Mutating a minibinder against bacterial small redox-active disulfide protein 2

The target is small redox-active disulfide protein 2 from bacteria, with this sequence: MKTIKVLGPGCPKCKTMFHNVEEAVKQLGIDAEITKVEDIEEMMKYNVLTTPVLVIDEQIKIKGRIAQIDEIKDLLK

The starting minibinder is: PSSAEENVRRIRIIIRALELLLQSDEVDEDFLEAMERVIRELLRELGVGELADAVVRAMRRRDREEMRRLIRIFRRMAAAQ

This is the structural model for those sequences.
């Protein structure tokens, strides 16, 4: 099972990233737990100051930009 | 947790934010604004809300020497809890 976290304080880019993650998981048909992290204290634990951030299996994959669905699918493979 | 333990936790969050800004070449505006709101509330809860403008000013200016000075102050404050 993949663990996916989207870090961001709820900005429009963060919402778009979360949607793209949901769609990528749906299209791949994989077993994944998707979590939205909006708390600044929690986000600082990842040592990042730009959002959105995509974290897959506790590894930061994308920082400070929206990832497209196909890109996320490739990262999940 | 005791009031002193909660205050140490609050102080450490402020220190962490300043350390991240010292370590980072970039921060987006929305994240910085969210950090500032959290820091103002933590300072208010600590009873030193009057420090908020000075802390936020140092963060906005990326004034590295002032941020290091503030970290030293907050470390002493945590030790005094």
């Amino acid at each position: 099972m993949k663990t996916i976290k989207v870090l961001g304080p709820g900005c429009p880019k963060c919402k778009t990233m979360f949607h793209n993650v949901e769609e990528a998981v749906k299209q791949l048909g994989i077993d994944a737990e998707i979590t939205k992290v909006e708390d600044i204290e929690e986000m600082m634990k990842y040592n990042v100051l730009t959002t959105p951030v995509l974290v897959i299996d506790e590894q930061i994959k994308i920082k400070g930009r929206i990832a497209q669905i196909d890109e996320i699918k490739d990262l999940l493979k | 947790p005791s009031s002193a333990e909660e205050n140490v936790r609050r102080i450490r969050i402020i220190i962490r934010a300043l350390e991240l800004l010292l370590q980072s070449d970039e921060v987006d505006e929305d994240f910085l604004e969210a950090m500032e709101r959290v820091i103002r509330e933590l300072l208010r809860e600590l009873g030193v809300g009057e420090l908020a403008d000075a802390v936020v000013r140092a963060m906005r200016r990326r004034d590295r020497e002032e941020m290091r000075r503030l970290i030293r102050i907050f470390r002493r404050m945590a030790a005094a809890q």

All structures and binding outcomes described here come from a model, and none has been measured.

1. The first round changes binder glutamate 26 to tyrosine, and predicted binding stays about the same. This loop residue rests against target Thr50 with either side chain, while binder Ser24 loses its contact with target Leu49. Since an acid and an aromatic ring serve about equally well, the contact with Thr50 probably does not depend on charge. The starting design remains the current lead.

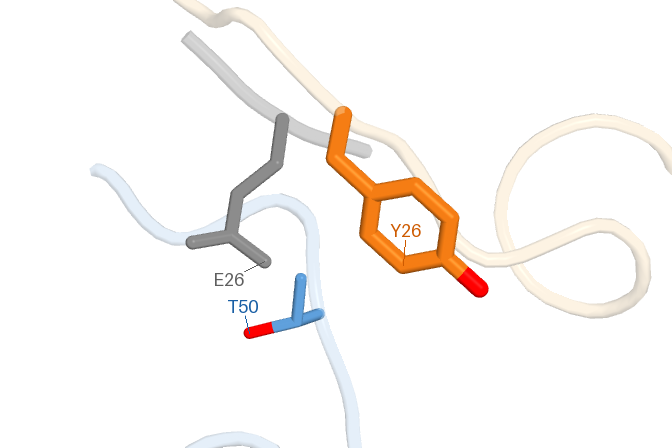
Glutamate 26 to tyrosine beside target Thr50, with the old side chain in gray, the new one in orange and the target in blue. Here and below, any dashes link polar atoms that lie close in one sampled model; the text follows the consensus of the predictions, so the two can differ.

2. Leucine 21 to isoleucine and valine 27 to phenylalanine are made together, and the model finds the design about as likely to bind as before. In the current lead, both binder residues lie against target Leu49, from helix 1 and the following loop respectively. Ile21 only grazes it, and Phe27, despite its size, only brushes target Leu49 and Thr50. Binder Met35 also shifts from target Leu49 to Met44, and binder Phe31 leaves target Val48. The packing seems able to rearrange at little cost, but neither mutation is kept.

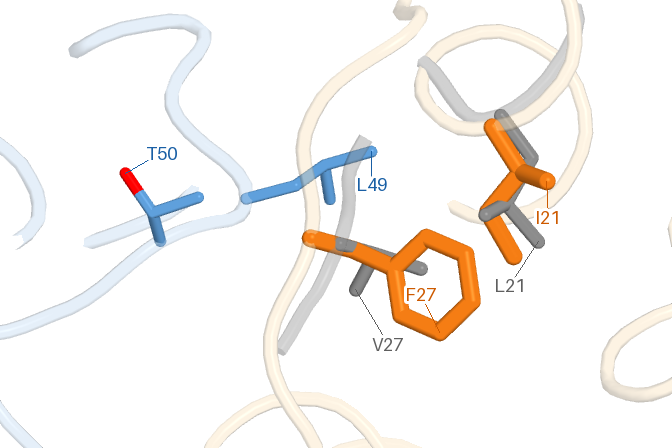
Valine 27 to phenylalanine and leucine 21 to isoleucine, with target Leu49 and Thr50.

3. Arginine 9 to valine, paired with alanine 34 to serine, is predicted to impair binding. In the current lead, binder Arg9 on helix 1 forms a salt bridge with target Glu41, and binder Ala34 on helix 2 sits against target Ile40. The model cannot place the mutant reliably, so its contacts are unknown. Valine cannot make a salt bridge, and serine brings a hydroxyl to a nonpolar contact. Either could be responsible, and both are dropped.

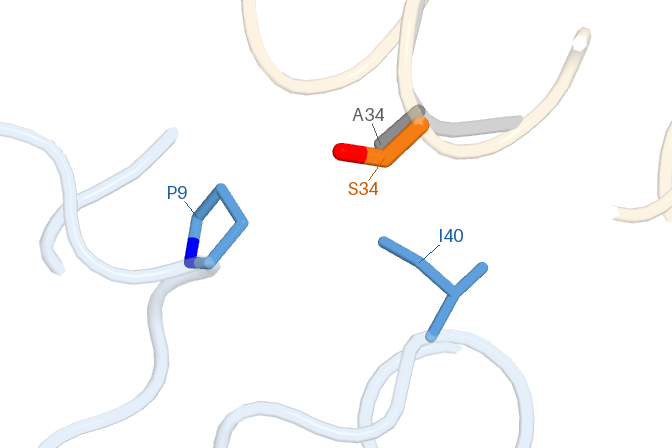
Alanine 34 to serine, with target Pro9 and Ile40.

4. This round takes alanine 52 to methionine and alanine 78 to lysine, with no appreciable effect on predicted binding. The positions lie on binder helices 3 and 4, and neither keeps up a contact with the target before or after, which probably explains the tolerance for longer side chains. At the interface, binder Phe31 loses touch with target Val48. The current lead is unchanged.

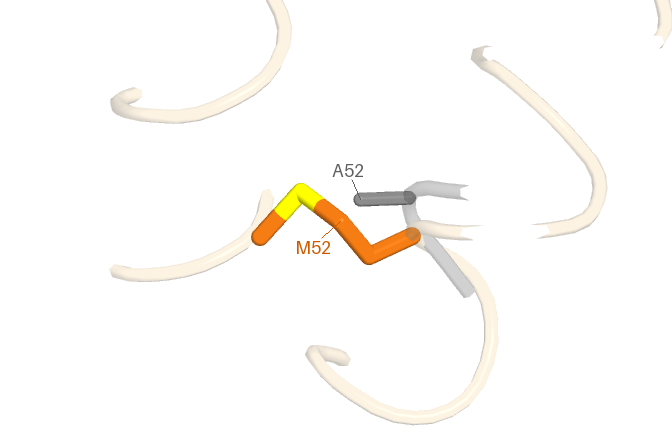
Alanine 52 to methionine, with no target residue near enough to draw.

5. With alanine 17 to isoleucine, the design is predicted to bind more weakly. Ala17, on binder helix 1, only just reaches target Met44, and isoleucine does no better despite its extra carbons. Meanwhile, the salt bridge from binder Arg9 to target Glu41 disappears. One reading is that isoleucine, which branches right next to the backbone, fits awkwardly here and disturbs how the helix meets the target. The mutation is not carried forward.

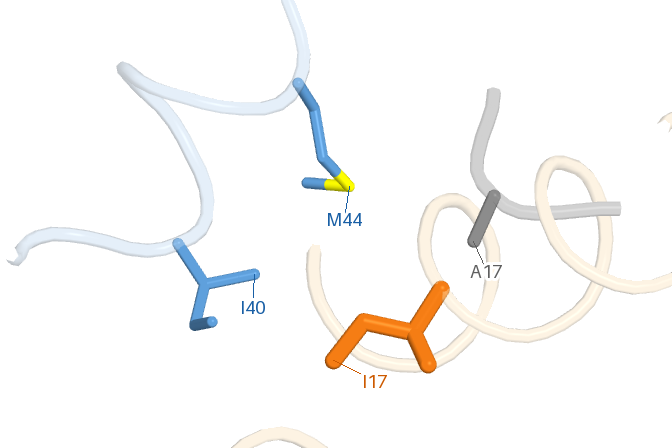
Alanine 17 to isoleucine, with target Ile40 and Met44.

6. Alanine 17 to isoleucine is now combined with serine 24 to aspartate, and by the model this design is far less likely to bind than the current lead. Beforehand, binder Ala17 skims target Met44 and binder Ser24 lies against target Leu49. Afterward, there is no dependable arrangement of the complex to inspect. The loss exceeds that from Ile17 alone, suggesting that aspartate adds harm, at least in this pairing. A charge beside a leucine may have to shed water without gaining a partner. Both mutations are discarded.

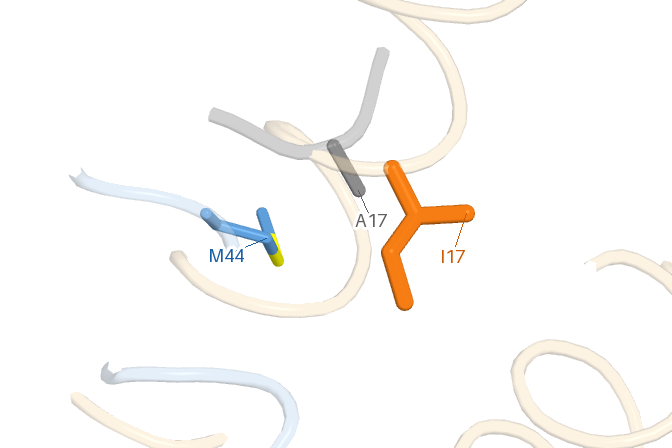
Alanine 17 to isoleucine, with target Met44.

7. Changing alanine 17 to methionine leaves predicted binding essentially level. Where alanine hardly reaches target Met44, methionine settles against both Met44 and Ile40 of the target. Size alone is therefore unlikely to be the trouble with isoleucine: a flexible, unbranched chain can probably find room where a branched one cannot. The added packing brings no clear advantage, so the current lead keeps Ala17.

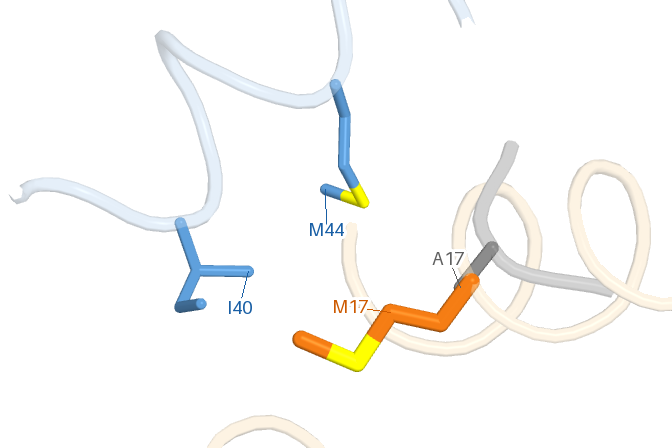
Alanine 17 to methionine, with target Ile40 and Met44.

8. Glutamate 26 to aspartate makes little difference to modelled binding. The shorter acid retains the charge and still meets target Thr50, although binder Phe31 slips off target Val48. Taken with the tyrosine in round 1, this suggests that the loop position is undemanding about length as well as charge. Glu26 stays in the binder.

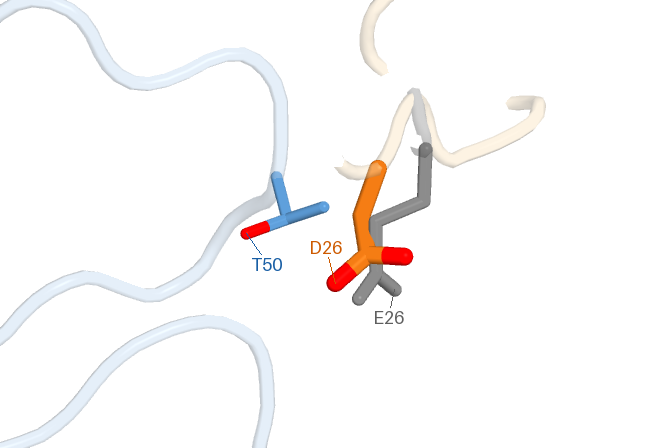
Glutamate 26 to aspartate, with target Thr50.

9. Next is alanine 34 to valine, which is predicted to bind about as tightly as the current lead. Valine preserves the contact with target Ile40 and extends to target Pro9, while binder Phe31 again parts from target Val48. A somewhat larger nonpolar group appears to suit these hydrocarbon side chains, but without a net benefit, and it is not adopted.

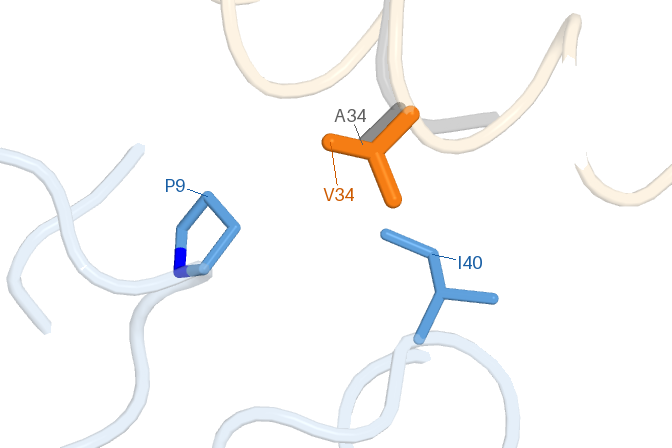
Alanine 34 to valine, with target Pro9 and Ile40.

10. Aspartate 53 to glutamate and isoleucine 73 to glutamate go in together, and the predicted likelihood of binding hardly moves. Neither position, on binder helices 3 and 4 respectively, engages the target consistently in either design. Even trading a hydrophobic residue for a charged one leaves the interface contacts as they are. The starting design is still the current lead.

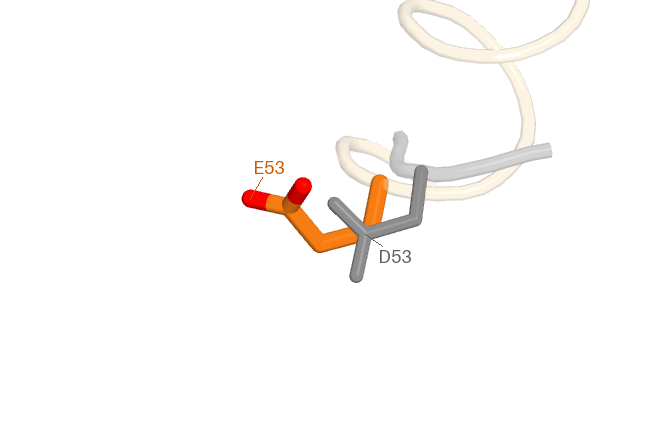
Aspartate 53 to glutamate, with no target residue close enough to show.

11. Serine 24 to methionine is neutral for predicted binding. Both side chains lie against target Leu49 from the binder's loop, and no other contact changes. The position evidently has room for a longer, nonpolar residue, which fits the idea that aspartate's difficulty in round 6 has more to do with charge than with bulk. The mutation is left out.

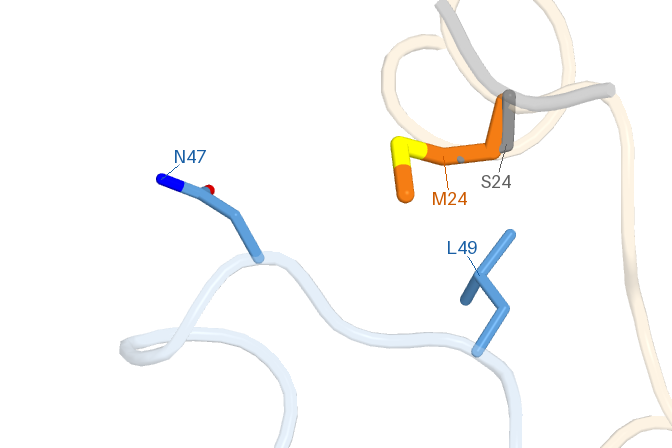
Serine 24 to methionine, with target Asn47 and Leu49.

12. After isoleucine 71 to valine, the model sees much the same prospect of binding. This trims one carbon from a residue on binder helix 4 that has no lasting target contact in either form. Binder Ser24 comes away from target Leu49, as in round 1, so that contact looks dispensable. The current lead retains Ile71.

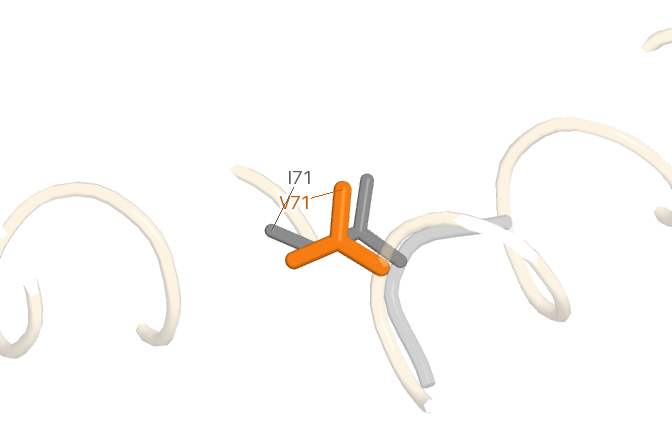
Isoleucine 71 to valine, with no target residue within drawing range.

13. Valine 27 to tyrosine comes with leucine 42 to histidine, and together they leave predicted binding about where it is. Binder Tyr27 leans on target Leu49 just as valine does. On binder helix 2, Leu42 has no regular partner on the target, whereas His42 forms a hydrogen bond to target Glu41. A polar side chain can thus reach that carboxylate from position 42, though the bond may add little or be offset by the tyrosine. Neither mutation is retained.

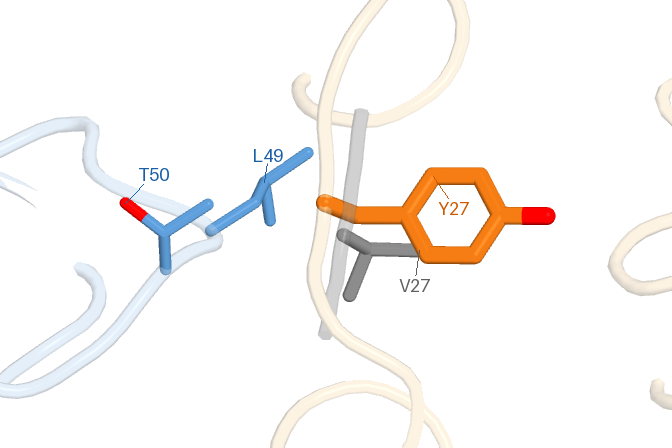
Valine 27 to tyrosine, with target Leu49 and Thr50.

14. With phenylalanine 31 to valine, the design is predicted to bind more tightly. Phe31, on binder helix 2, spreads across target Ile40, Met43, Val48, Leu49 and Thr51, while valine meets just Pro9 and Leu49. Binder Asp30 also comes against target Pro9, and binder Ser24 leaves target Leu49. The contacts alone do not explain the gain. Possibly the bulky ring props the helix away from the target, and a smaller residue lets it settle toward Pro9. The Val31 design becomes the current lead.

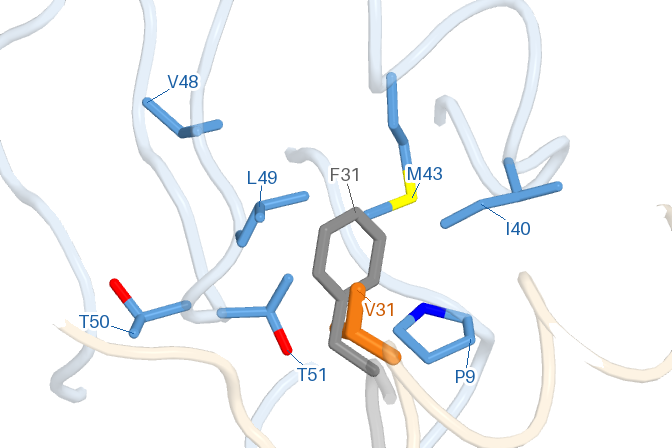
Phenylalanine 31 to valine, with target Pro9, Ile40, Met43, Val48, Leu49, Thr50 and Thr51.

15. Arginine 16 to lysine is predicted to improve binding over the Val31 design. On binder helix 1, arginine donates a hydrogen bond to target Asn47. Lysine keeps that bond and also lies against target Met44. Both are positively charged, so shape is the likelier explanation: lysine's slim hydrocarbon chain may fit along the methionine while its amino group still reaches the asparagine. Lys16 joins Val31 in the current lead.

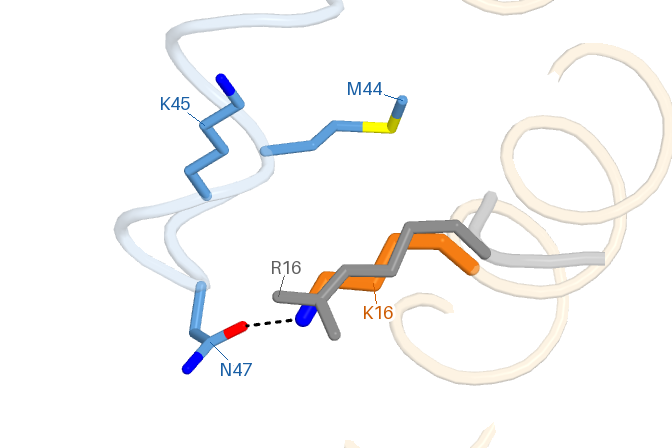
Arginine 16 to lysine, with target Met44, Lys45 and Asn47.

16. Valine 38 to serine and leucine 42 to asparagine, both on binder helix 2, make the design more likely to bind, by the model. Before the change, Val38 rests on target Ile40 and Leu42 makes only glancing contact with target Glu41. Afterward, Ser38 and Asn42 each form a hydrogen bond to Glu41. Polar donors plausibly suit the surroundings of this carboxylate better than hydrocarbon does, enough to outweigh the lost packing. Neither mutation is tested alone, so the credit belongs to the pair, and both enter the current lead.

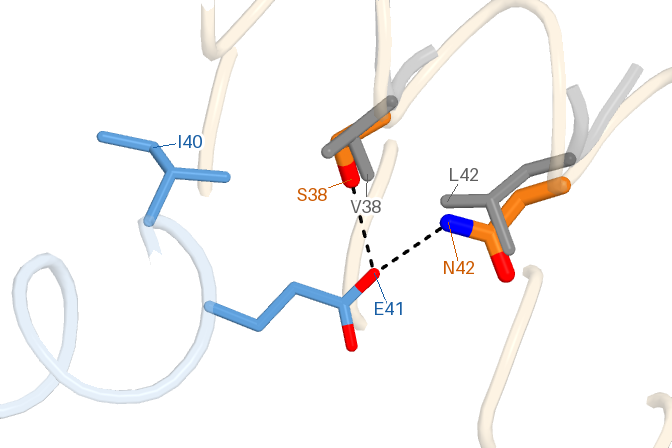
Valine 38 to serine and leucine 42 to asparagine, with target Ile40 and Glu41.

17. Asparagine 42 to arginine gives no clear change in predicted binding. Binder Arg42 replaces the hydrogen bond to target Glu41 with a salt bridge, and binder Ser38 gains packing against the same glutamate. However, binder Arg9 loses its own salt bridge to Glu41. One arginine seems to take over from the other, which would explain the lack of net gain. The current lead keeps Asn42.

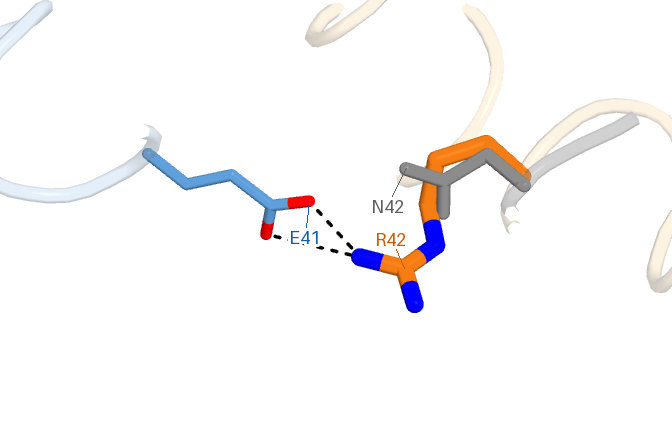
Asparagine 42 to arginine, with target Glu41.

The best design overall is the one from round 16: PSSAEENVRRIRIIIKALELLLQSDEVDEDVLEAMERSIRENLRELGVGELADAVVRAMRRRDREEMRRLIRIFRRMAAAQ

It carries arginine 16 to lysine, phenylalanine 31 to valine, valine 38 to serine and leucine 42 to asparagine. By the model, it is far more likely to bind than the starting design, and its interface is predicted with confidence.

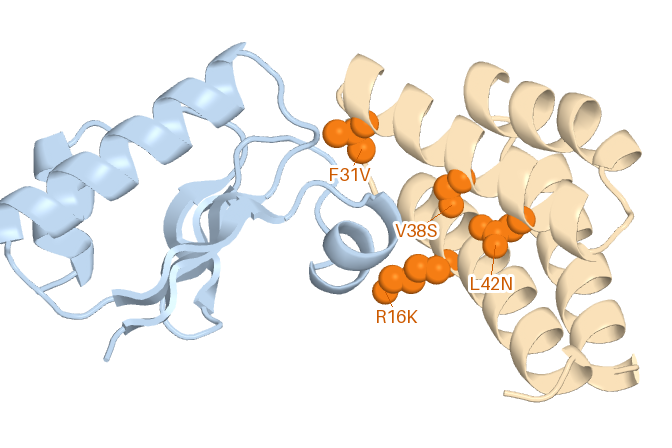
The whole final complex, with the target in pale blue, the binder in pale orange and the side chains that differ from the start as orange spheres.

The predictions favor a binder that covers the target's Ile40, Met44 and Leu49 with nonpolar side chains from its first two helices and the loop between them. Binder Leu20, Leu21, Val27, Val31 and Met35 gather around target Leu49. Binder Ala17, Leu20 and Met35 meet target Met44, while binder Ala34 and Met35 cover target Ile40. At position 31, compact valine is preferred to phenylalanine, with neighboring Asp30 resting on target Pro9. Binder Asp28 makes a backbone-to-backbone hydrogen bond with target Leu49 and also bonds to the backbone of target Thr51, although no mutation tests its importance.

Around this patch, the predictions favor polar partners for target Glu41 and Asn47. Glu41 takes a salt bridge from binder Arg9, packing from Ile13 and hydrogen bonds from Ser38 and Asn42. Lysine at binder position 16 serves both Asn47 and Met44 of the target.

The changes to avoid, by the model, are isoleucine at binder position 17, especially with aspartate at 24, and the combination of valine at 9 with serine at 34. Little predicted benefit comes from the added bulk of Met17, Met24 or Val34, from a second arginine near target Glu41, or from the mutations tried at position 26 and on helices 3 and 4. On this surface, a side chain's shape and polarity appear to matter more than how much of the target it touches.